# Designing a minibinder against a Paraburkholderia OmpA-like domain

An exposed β-sheet rich in carboxylates poses an awkward problem for a binder. Its charged and polar groups are already well solvated, so a partner that covers them must compensate for the water it displaces while also fitting the nonpolar side chains scattered among them. The site considered here, on an OmpA-like domain-containing protein from Paraburkholderia, was such a sheet, bordered by short helices and loops.

Target sequence: MEFELPFNTTSLSNENLQEIEMAVKDAKKWPPPAIGIQATVTAGAYIGEHDLDVLQKNRGEAVEAYLRKLGIPSENIYVDPVIMTDDFLVKRTDGELAVRQVEIELAPICKGSCQWMCGDPRPKQDEEE

Starting sequence of the 88-residue minibinder: MLSLLEIAIEKYNMNENDPVYEEIKEISRLFRKLKEKLEKMGHPDQAKFVRSKIEKKIKKYGKDKSALRKAKAQIKGVAKTYGIDLDQ

Folding the sequences together gives this model.
Amino acid sequence: MEFELPFNTTSLSNENLQEIEMAVKDAKKWPPPAIGIQATVTAGAYIGEHDLDVLQKNRGEAVEAYLRKLGIPSENIYVDPVIMTDDFLVKRTDGELAVRQVEIELAPICKGSCQWMCGDPRPKQDEEE
Amino acid sequence: MLSLLEIAIEKYNMNENDPVYEEIKEISRLFRKLKEKLEKMGHPDQAKFVRSKIEKKIKKYGKDKSALRKAKAQIKGVAKTYGIDLDQ
């Protein structure tokens, strides 16, 4: 899941928080032997924003704090601070260029082997076709 | 079995002058370490899962620095979860 944040803001919207909460609720339904959730967070600041190091840090902390509130322990949360150059630009539906400064990916942690993980329970947005 | 770098070379006719070559080489090296450690710890399916996701990112987005950075972050995130030191 990916979020565009308004220029120089650090706060996730209520819609962003609800999307994260729903993704974590769905991940908690993963069958045994899944014993936890691994979260990978991109905490981006676009090169055209201001105070980039502060933005990255605050965005990453906001996402991590919410994932911890939802029950994901800190050892299972990896936050990757990124300075996003123009290579990160995407086109909105209105034709304007934007960057999605925050990305979150959830994956299962298994006690031994998750047989159903080999059956490919992966999110569809990583489709291979 | 091809390394992740070899997959990128074949898919994109890539060489060492390509801007992303060193990044993919780093991803390939980090994943090899992760795979070895996960397998020794009894998590071969986790290694297969991570391999599959990263291989697909490289095949689909192998010249996209954003996608490559996300792939590297996933390797590091899994390493953190399992207490694996990729730097040795």
């Amino acid at each position: 899941m990916e979020f565009e944040l308004p220029f120089n803001t650090t706060s996730l919207s209520n819609e962003n928080l609800q999307e994260i909460e729903m993704a974590v609720k769905d991940a908690k339904k993963w069958p045994p032997p899944a014993i936890g959730i691994q979260a990978t967070v991109t905490a981006g600041a676009y090169i055209g924003e201001h105070d980039l190091d502060v933005l990255q840090k605050n965005r990453g902390e906001a996402v991590e704090a919410y994932l911890r509130k939802l029950g994901i322990p800190s050892e299972n949360i990896y936050v990757d601070p990124v300075i996003m150059t123009d290579d990160f630009l995407v086109k909105r539906t209105d034709g304007e260029l934007a960057v999605r400064q925050v990305e979150i990916e959830l994956a299962p942690i298994c006690k031994g082997s998750c047989q159903w993980m080999c059956g490919d329970p992966r999110p569809k947005q990583d489709e291979e076709e | 079995m091809l390394s992740l770098l070899e997959i990128a070379i074949e898919k994109y006719n890539m060489n060492e002058n390509d801007p992303v070559y060193e990044e993919i080489k780093e991803i390939s090296r980090l994943f090899r370490k992760l795979k070895e450690k996960l397998e020794k710890m009894g998590h071969p399916d986790q290694a297969k899962f991570v391999r599959s996701k990263i291989e697909k990112k490289i095949k689909k987005y192998g010249k996209d620095k954003s996608a490559l950075r996300k792939a590297k972050a996933q390797i590091k995130g899994v390493a953190k979860t399992y207490g694996i030191d990729l730097d040795q």

All structures and binding effects described here were computed, and none was measured.

In the starting model, binder helix 4 lay across the sheet, with helix 3 alongside. Each trial made one or more substitutions in the working design, the best sequence up to that point, and was judged against it.

1. Q74→F replaced a glutamine in binder helix 4 that only grazed target T40 and E105. The substitution was predicted to be beneficial and entered the working design. The new ring packed against target A107, which suggested that it covered a nonpolar spot the glutamine had left unused.

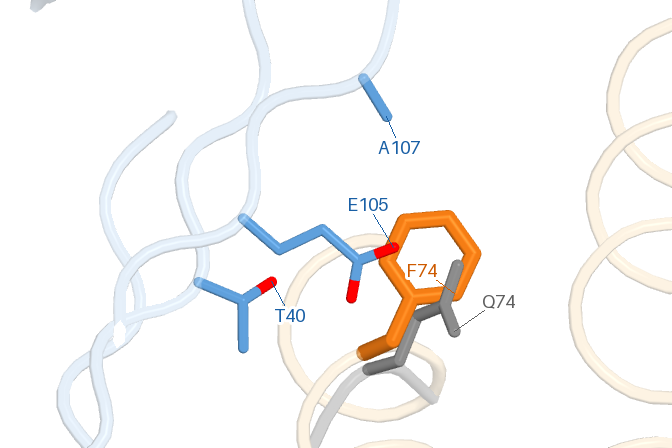
Q74→F near target T40, E105 and A107, with the old side chain in gray, the new one in orange and target residues in blue. Throughout, dashed lines are the polar contacts of just the one model drawn; the text counts only contacts that most of the models share.

2. K65→R, F74→H and T81→N were made together. Binder K65 had brushed target D87, F74 had rested on A107, and T81 had hydrogen-bonded to N76 and the E75 backbone while packing against I109. Predicted affinity was far lower, and the set was discarded. The variant could not be placed reliably on the target, and no single substitution could be blamed.

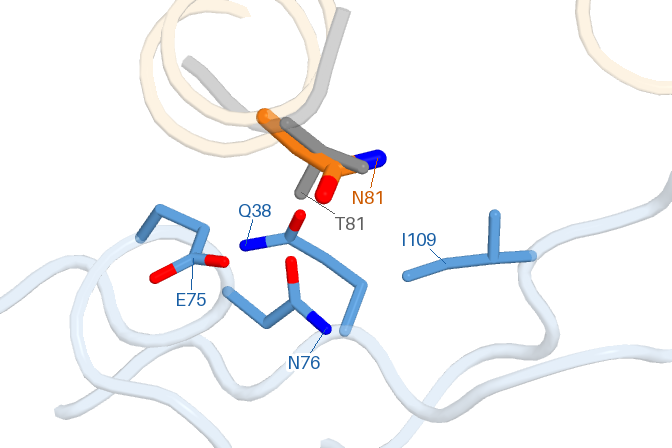
T81→N beside target Q38, E75, N76 and I109.

3. K70→E, A73→I and K80→L also altered helix 4. Binder K70 had formed salt bridges with target E2 and E103, A73 had lain against Y78 and D80, and K80 had touched E75 and hydrogen-bonded to the backbone of S74 and I77. The variant was predicted to bind far worse and was dropped. No dependable model of the complex emerged. Charge repulsion, crowding and lost hydrogen bonds were all plausible causes, but could not be separated.

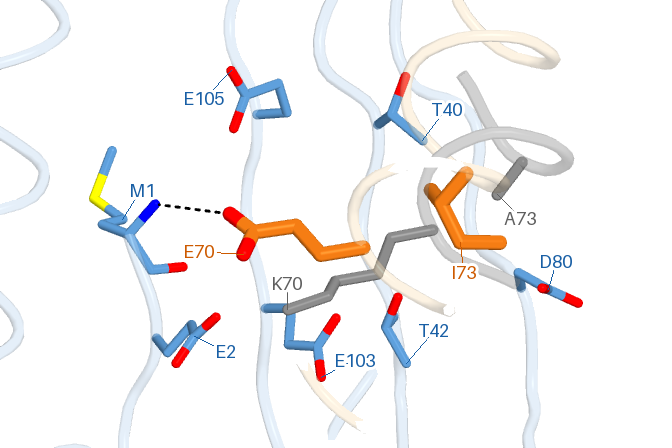
K70→E and A73→I among target M1, E2, T40, T42, D80, E103 and E105.

4. T81→Q lengthened the binder residue that contacted target E75, N76 and I109. The change was predicted to be deleterious, so threonine stayed. Glutamine still touched I109 but made neither hydrogen bond, and binder Q46 lost its bond to the target P108 backbone. The longer side chain probably carried its polar group past the partners that the threonine had reached.

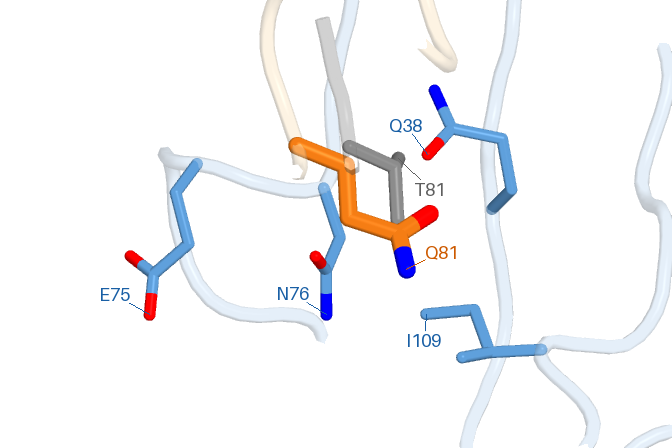
T81→Q with target Q38, E75, N76 and I109.

5. S66→W put a large aromatic side chain where a binder serine had touched target F88. The predicted effect was neutral, and the working design was unchanged. Tryptophan reached target T42 and M84 as well as F88, so the wider contact brought no evident advantage.

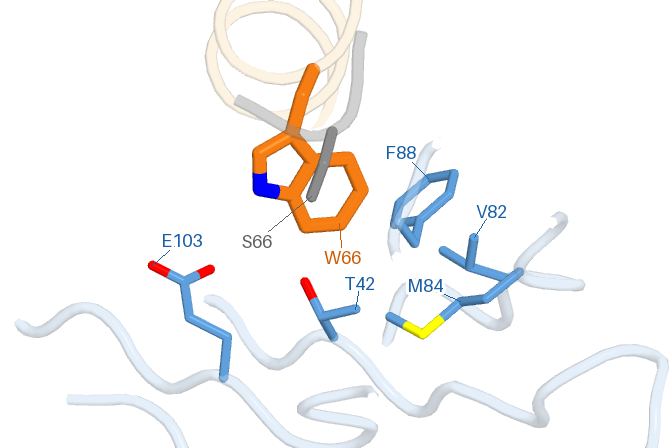
S66→W near target T42, V82, M84, F88 and E103.

6. K80→E reversed the charge of the binder lysine that lay against target E75 and bonded to the backbone of S74 and I77. Predicted affinity was much lower, and lysine was retained. Glutamate merely packed against target Y78. An ammonium group can donate hydrogen bonds to backbone carbonyls and a carboxylate cannot, which likely accounted for much of the loss.

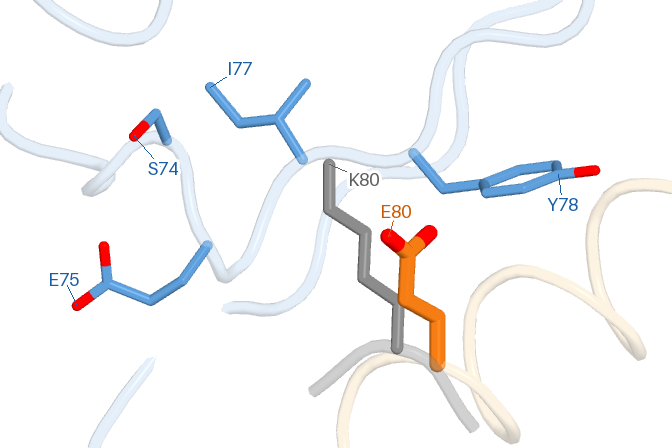
K80→E beside target S74, E75, I77 and Y78.

7. S52→H, K70→N and A73→W were combined. Binder S52 had no persistent target contact, K70 had paired with target E2 and E103, and A73 had sat against Y78 and D80. The combination was predicted to be strongly deleterious and was not kept. H52 found no steady partner, N70 traded the salt bridges for a hydrogen bond to target T42, and W73 spread over T40, Y78, V79 and D80. The binder shifted, gaining backbone contacts at target G112 and Q115 but losing the bond from its K80 to target S74. The bulky tryptophan may have forced this movement, although its effect was not isolated.

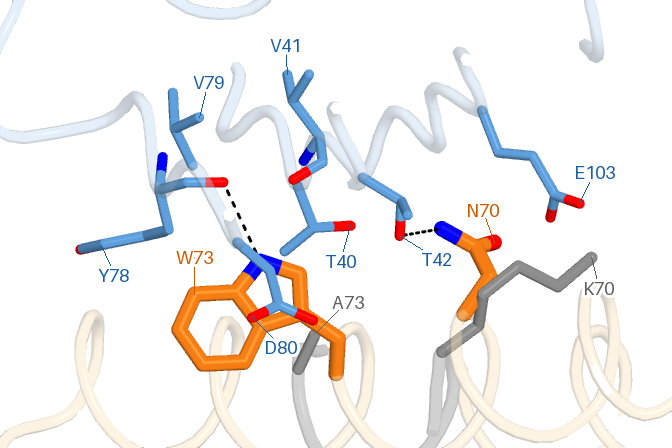
A73→W and K70→N with target T40, V41, T42, Y78, V79, D80 and E103.

8. K70→L, made alone, removed the binder charge that paired with target E2 and E103. This variant was predicted to bind better and became the working design. Leucine packed against target T40, T42, E103 and E105. Binder K65 also settled against target D87 and F88, while the contacts of binder S66 with F88 and Q46 with P108 were lost. Exposed salt bridges often yield little once desolvation is paid for, and broader packing apparently outweighed them here.

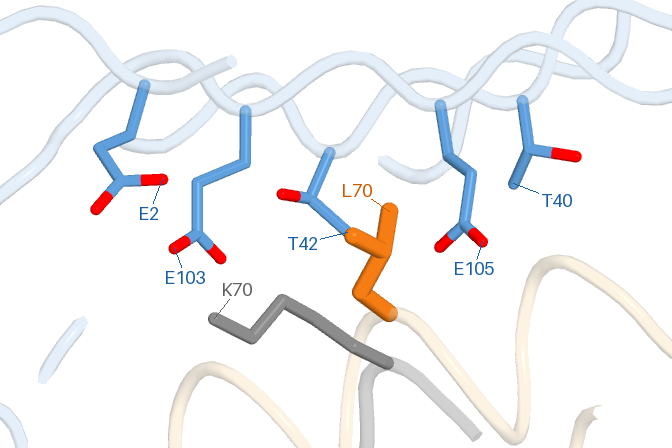
K70→L among target E2, T40, T42, E103 and E105.

9. R69→E, L70→R and Y82→F came next. Binder R69 had formed a salt bridge with target D80, bonded to the P81 backbone and touched V82. L70 had lain on the sheet, and Y82 had grazed target I109 and C110. Predicted affinity was higher, and all three were carried forward. R70 restored the salt bridges to target E2 and E103, F82 just reached I109, and E69 kept the V82 contact despite lying near the like-charged D80. Binder K60 gained a salt bridge to target E129, while hydrogen bonds to target Q38 disappeared. The improvement could be assigned only to the set.

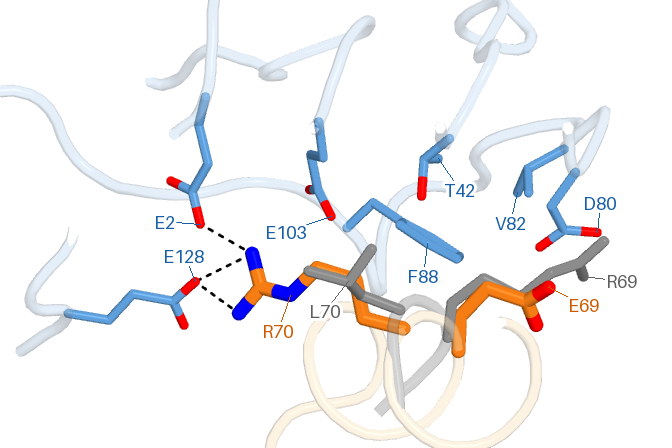
L70→R and R69→E with target E2, T42, D80, V82, F88, E103 and E128.

10. E69→K reversed the charge of the binder glutamate that rested on target V82, close to D80. The variant was predicted to bind worse, and glutamate remained. Lysine formed no salt bridge and only skimmed target D80 and F88, while binder K65 lost its packing on target D87. Looser packing may have contributed. A nearby opposite charge was evidently no guarantee of an ion pair.

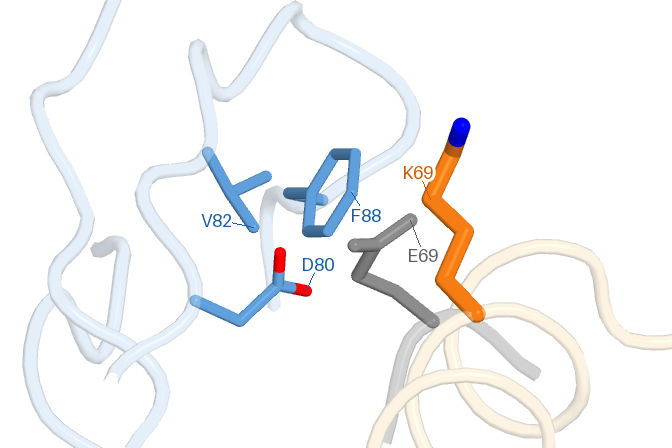
E69→K near target D80, V82 and F88.

11. E69→Y replaced the same glutamate, beside target D80 and V82, with an uncharged ring. Predicted affinity was essentially unchanged, and the substitution was not adopted. Tyrosine packed against target F88 and binder K80 gained contact with I77, but the salt bridges from binder K60 to target E129 and from R70 to E103 were lost. Gains and losses may have cancelled.

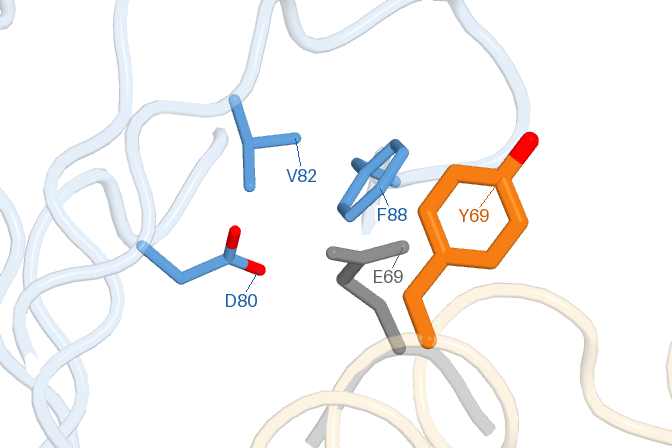
E69→Y near target D80, V82 and F88.

12. K60→H altered the lysine in binder helix 3 that paired with target E129. It was predicted to be neutral, so lysine stayed. Histidine packed against E129 and hydrogen-bonded to its backbone, with small contact changes elsewhere. E129 ended the target chain and was probably mobile, which would limit the value of a salt bridge there.

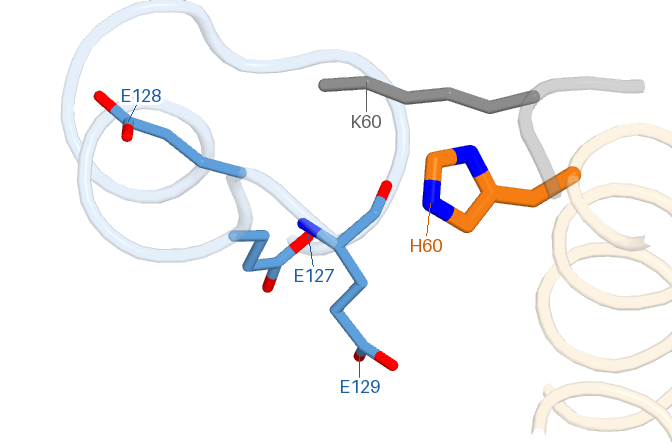
K60→H beside target E127, E128 and E129.

13. G77→L added a side chain where binder helix 4 passed target Q38 and Y78 with only faint contact. Predicted affinity was far lower, and glycine was kept. No reliable bound arrangement was found. The helix probably approached the sheet too closely to admit a leucine, so sparse contact need not have meant spare room.

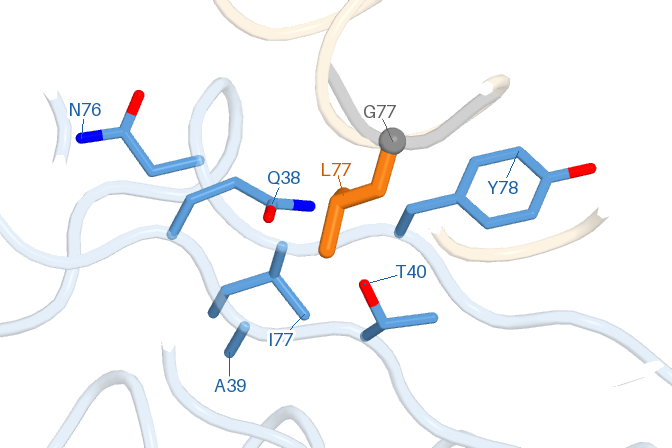
G77→L laid onto the working design's pose, with target Q38, A39, T40, N76, I77 and Y78.

14. S66→L replaced a binder serine that now both touched target F88 and hydrogen-bonded to E103. The variant was predicted to bind about equally well and was set aside. Leucine contacted target M84, F88 and R100 but gave up the hydrogen bond, and the contacts of binder K60 with E129 and F74 with Q38 lapsed. As with tryptophan, the position seemed to tolerate bulk without rewarding it.

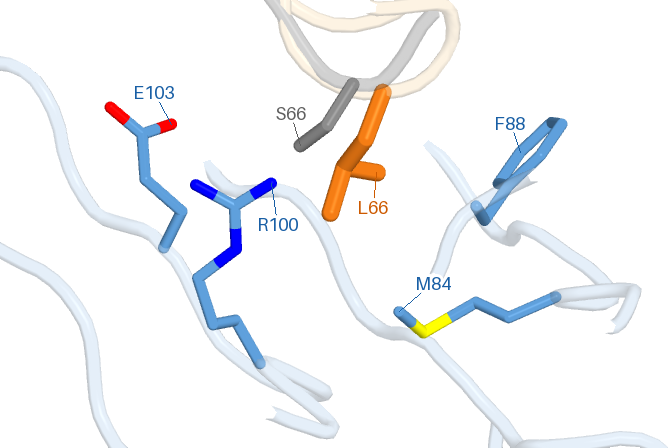
S66→L among target M84, F88, R100 and E103.

15. D45→Y, G77→W and V78→L were introduced together. Binder D45 had packed against target G112 and S113 and bonded to the S113 backbone. G77 had lightly touched target Q38 and Y78, and V78 had grazed Q38. The set was predicted to be highly deleterious and was rejected. The complex could not be modelled with confidence. Crowding at position 77 would agree with trial 13, although the other substitutions may also have contributed.

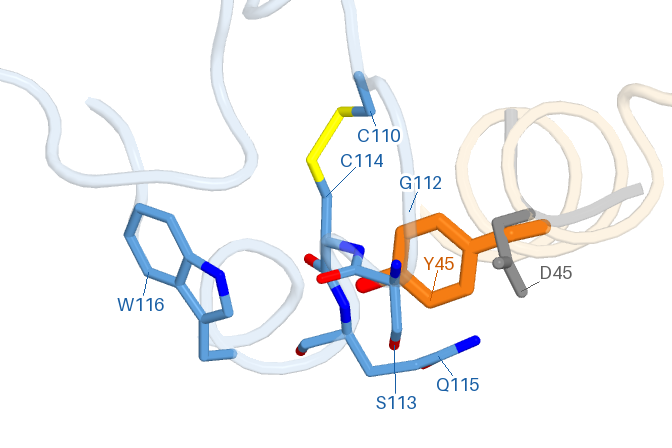
D45→Y laid onto the working design's pose, with target C110, G112, S113, C114, Q115 and W116.

16. F82→V shrank a binder residue that made only marginal contact with target I109. The variant was predicted to bind much worse, and phenylalanine was retained. Valine had no lasting target contact. Binder D45, Q46 and K60 lost contacts with target G112, C110 and E129, respectively, although hydrogen bonds appeared at target Q38 and E75. The direct contact was too slight to explain the result. The ring may instead have supported the binder's own helix packing.

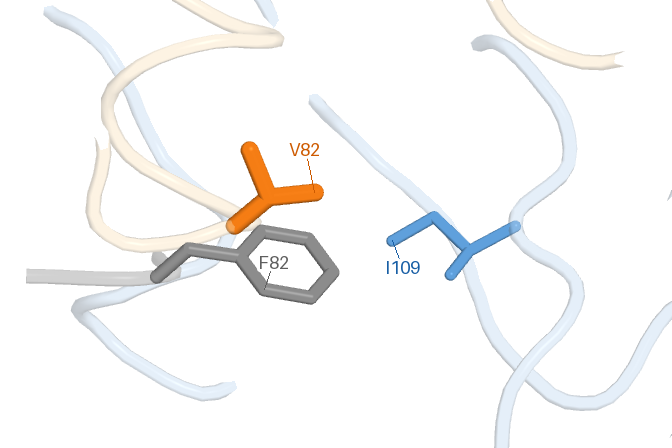
F82→V beside target I109.

The best design overall was that of trial 9, which differed from the start by R69→E, K70→R, Q74→F and Y82→F. It was predicted to bind far better than the starting design, and its interface was modelled with confidence.

Final sequence: MLSLLEIAIEKYNMNENDPVYEEIKEISRLFRKLKEKLEKMGHPDQAKFVRSKIEKKIKKYGKDKSALERAKAFIKGVAKTFGIDLDQ

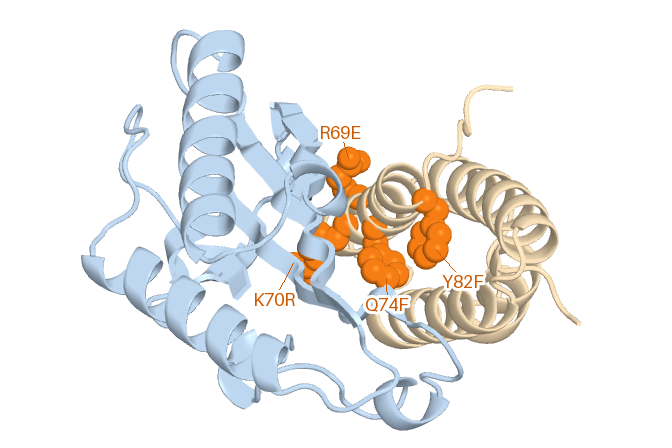
The final complex, with the target in pale blue, the binder in pale orange and the side chains that differ from the start as orange spheres.

The predictions favored a binder whose helix 4 lay close against the sheet, with a phenylalanine at 74 over target A107, a lysine at 80 donating hydrogen bonds to the target backbone, and a short, polar threonine at 81. They also favored glycine at 77 and an aromatic ring at 82. At 70, leucine surpassed lysine, and arginine served well as part of a combination. Alanine remained at 73, where larger residues were tried only alongside other changes. In helix 3, F49 covered the target patch around P108 and M117, and K53 and K57 paired with target E105, although none of these was varied.

Binder positions 60 and 66 were tolerant, and 69 accepted glutamate or tyrosine. The predictions argued against bulk at 77, negative charge at 80, glutamine at 81, a small side chain at 82 and lysine at 69. On this acidic surface, they favored close fit and well-placed hydrogen bonds more consistently than positive charge alone.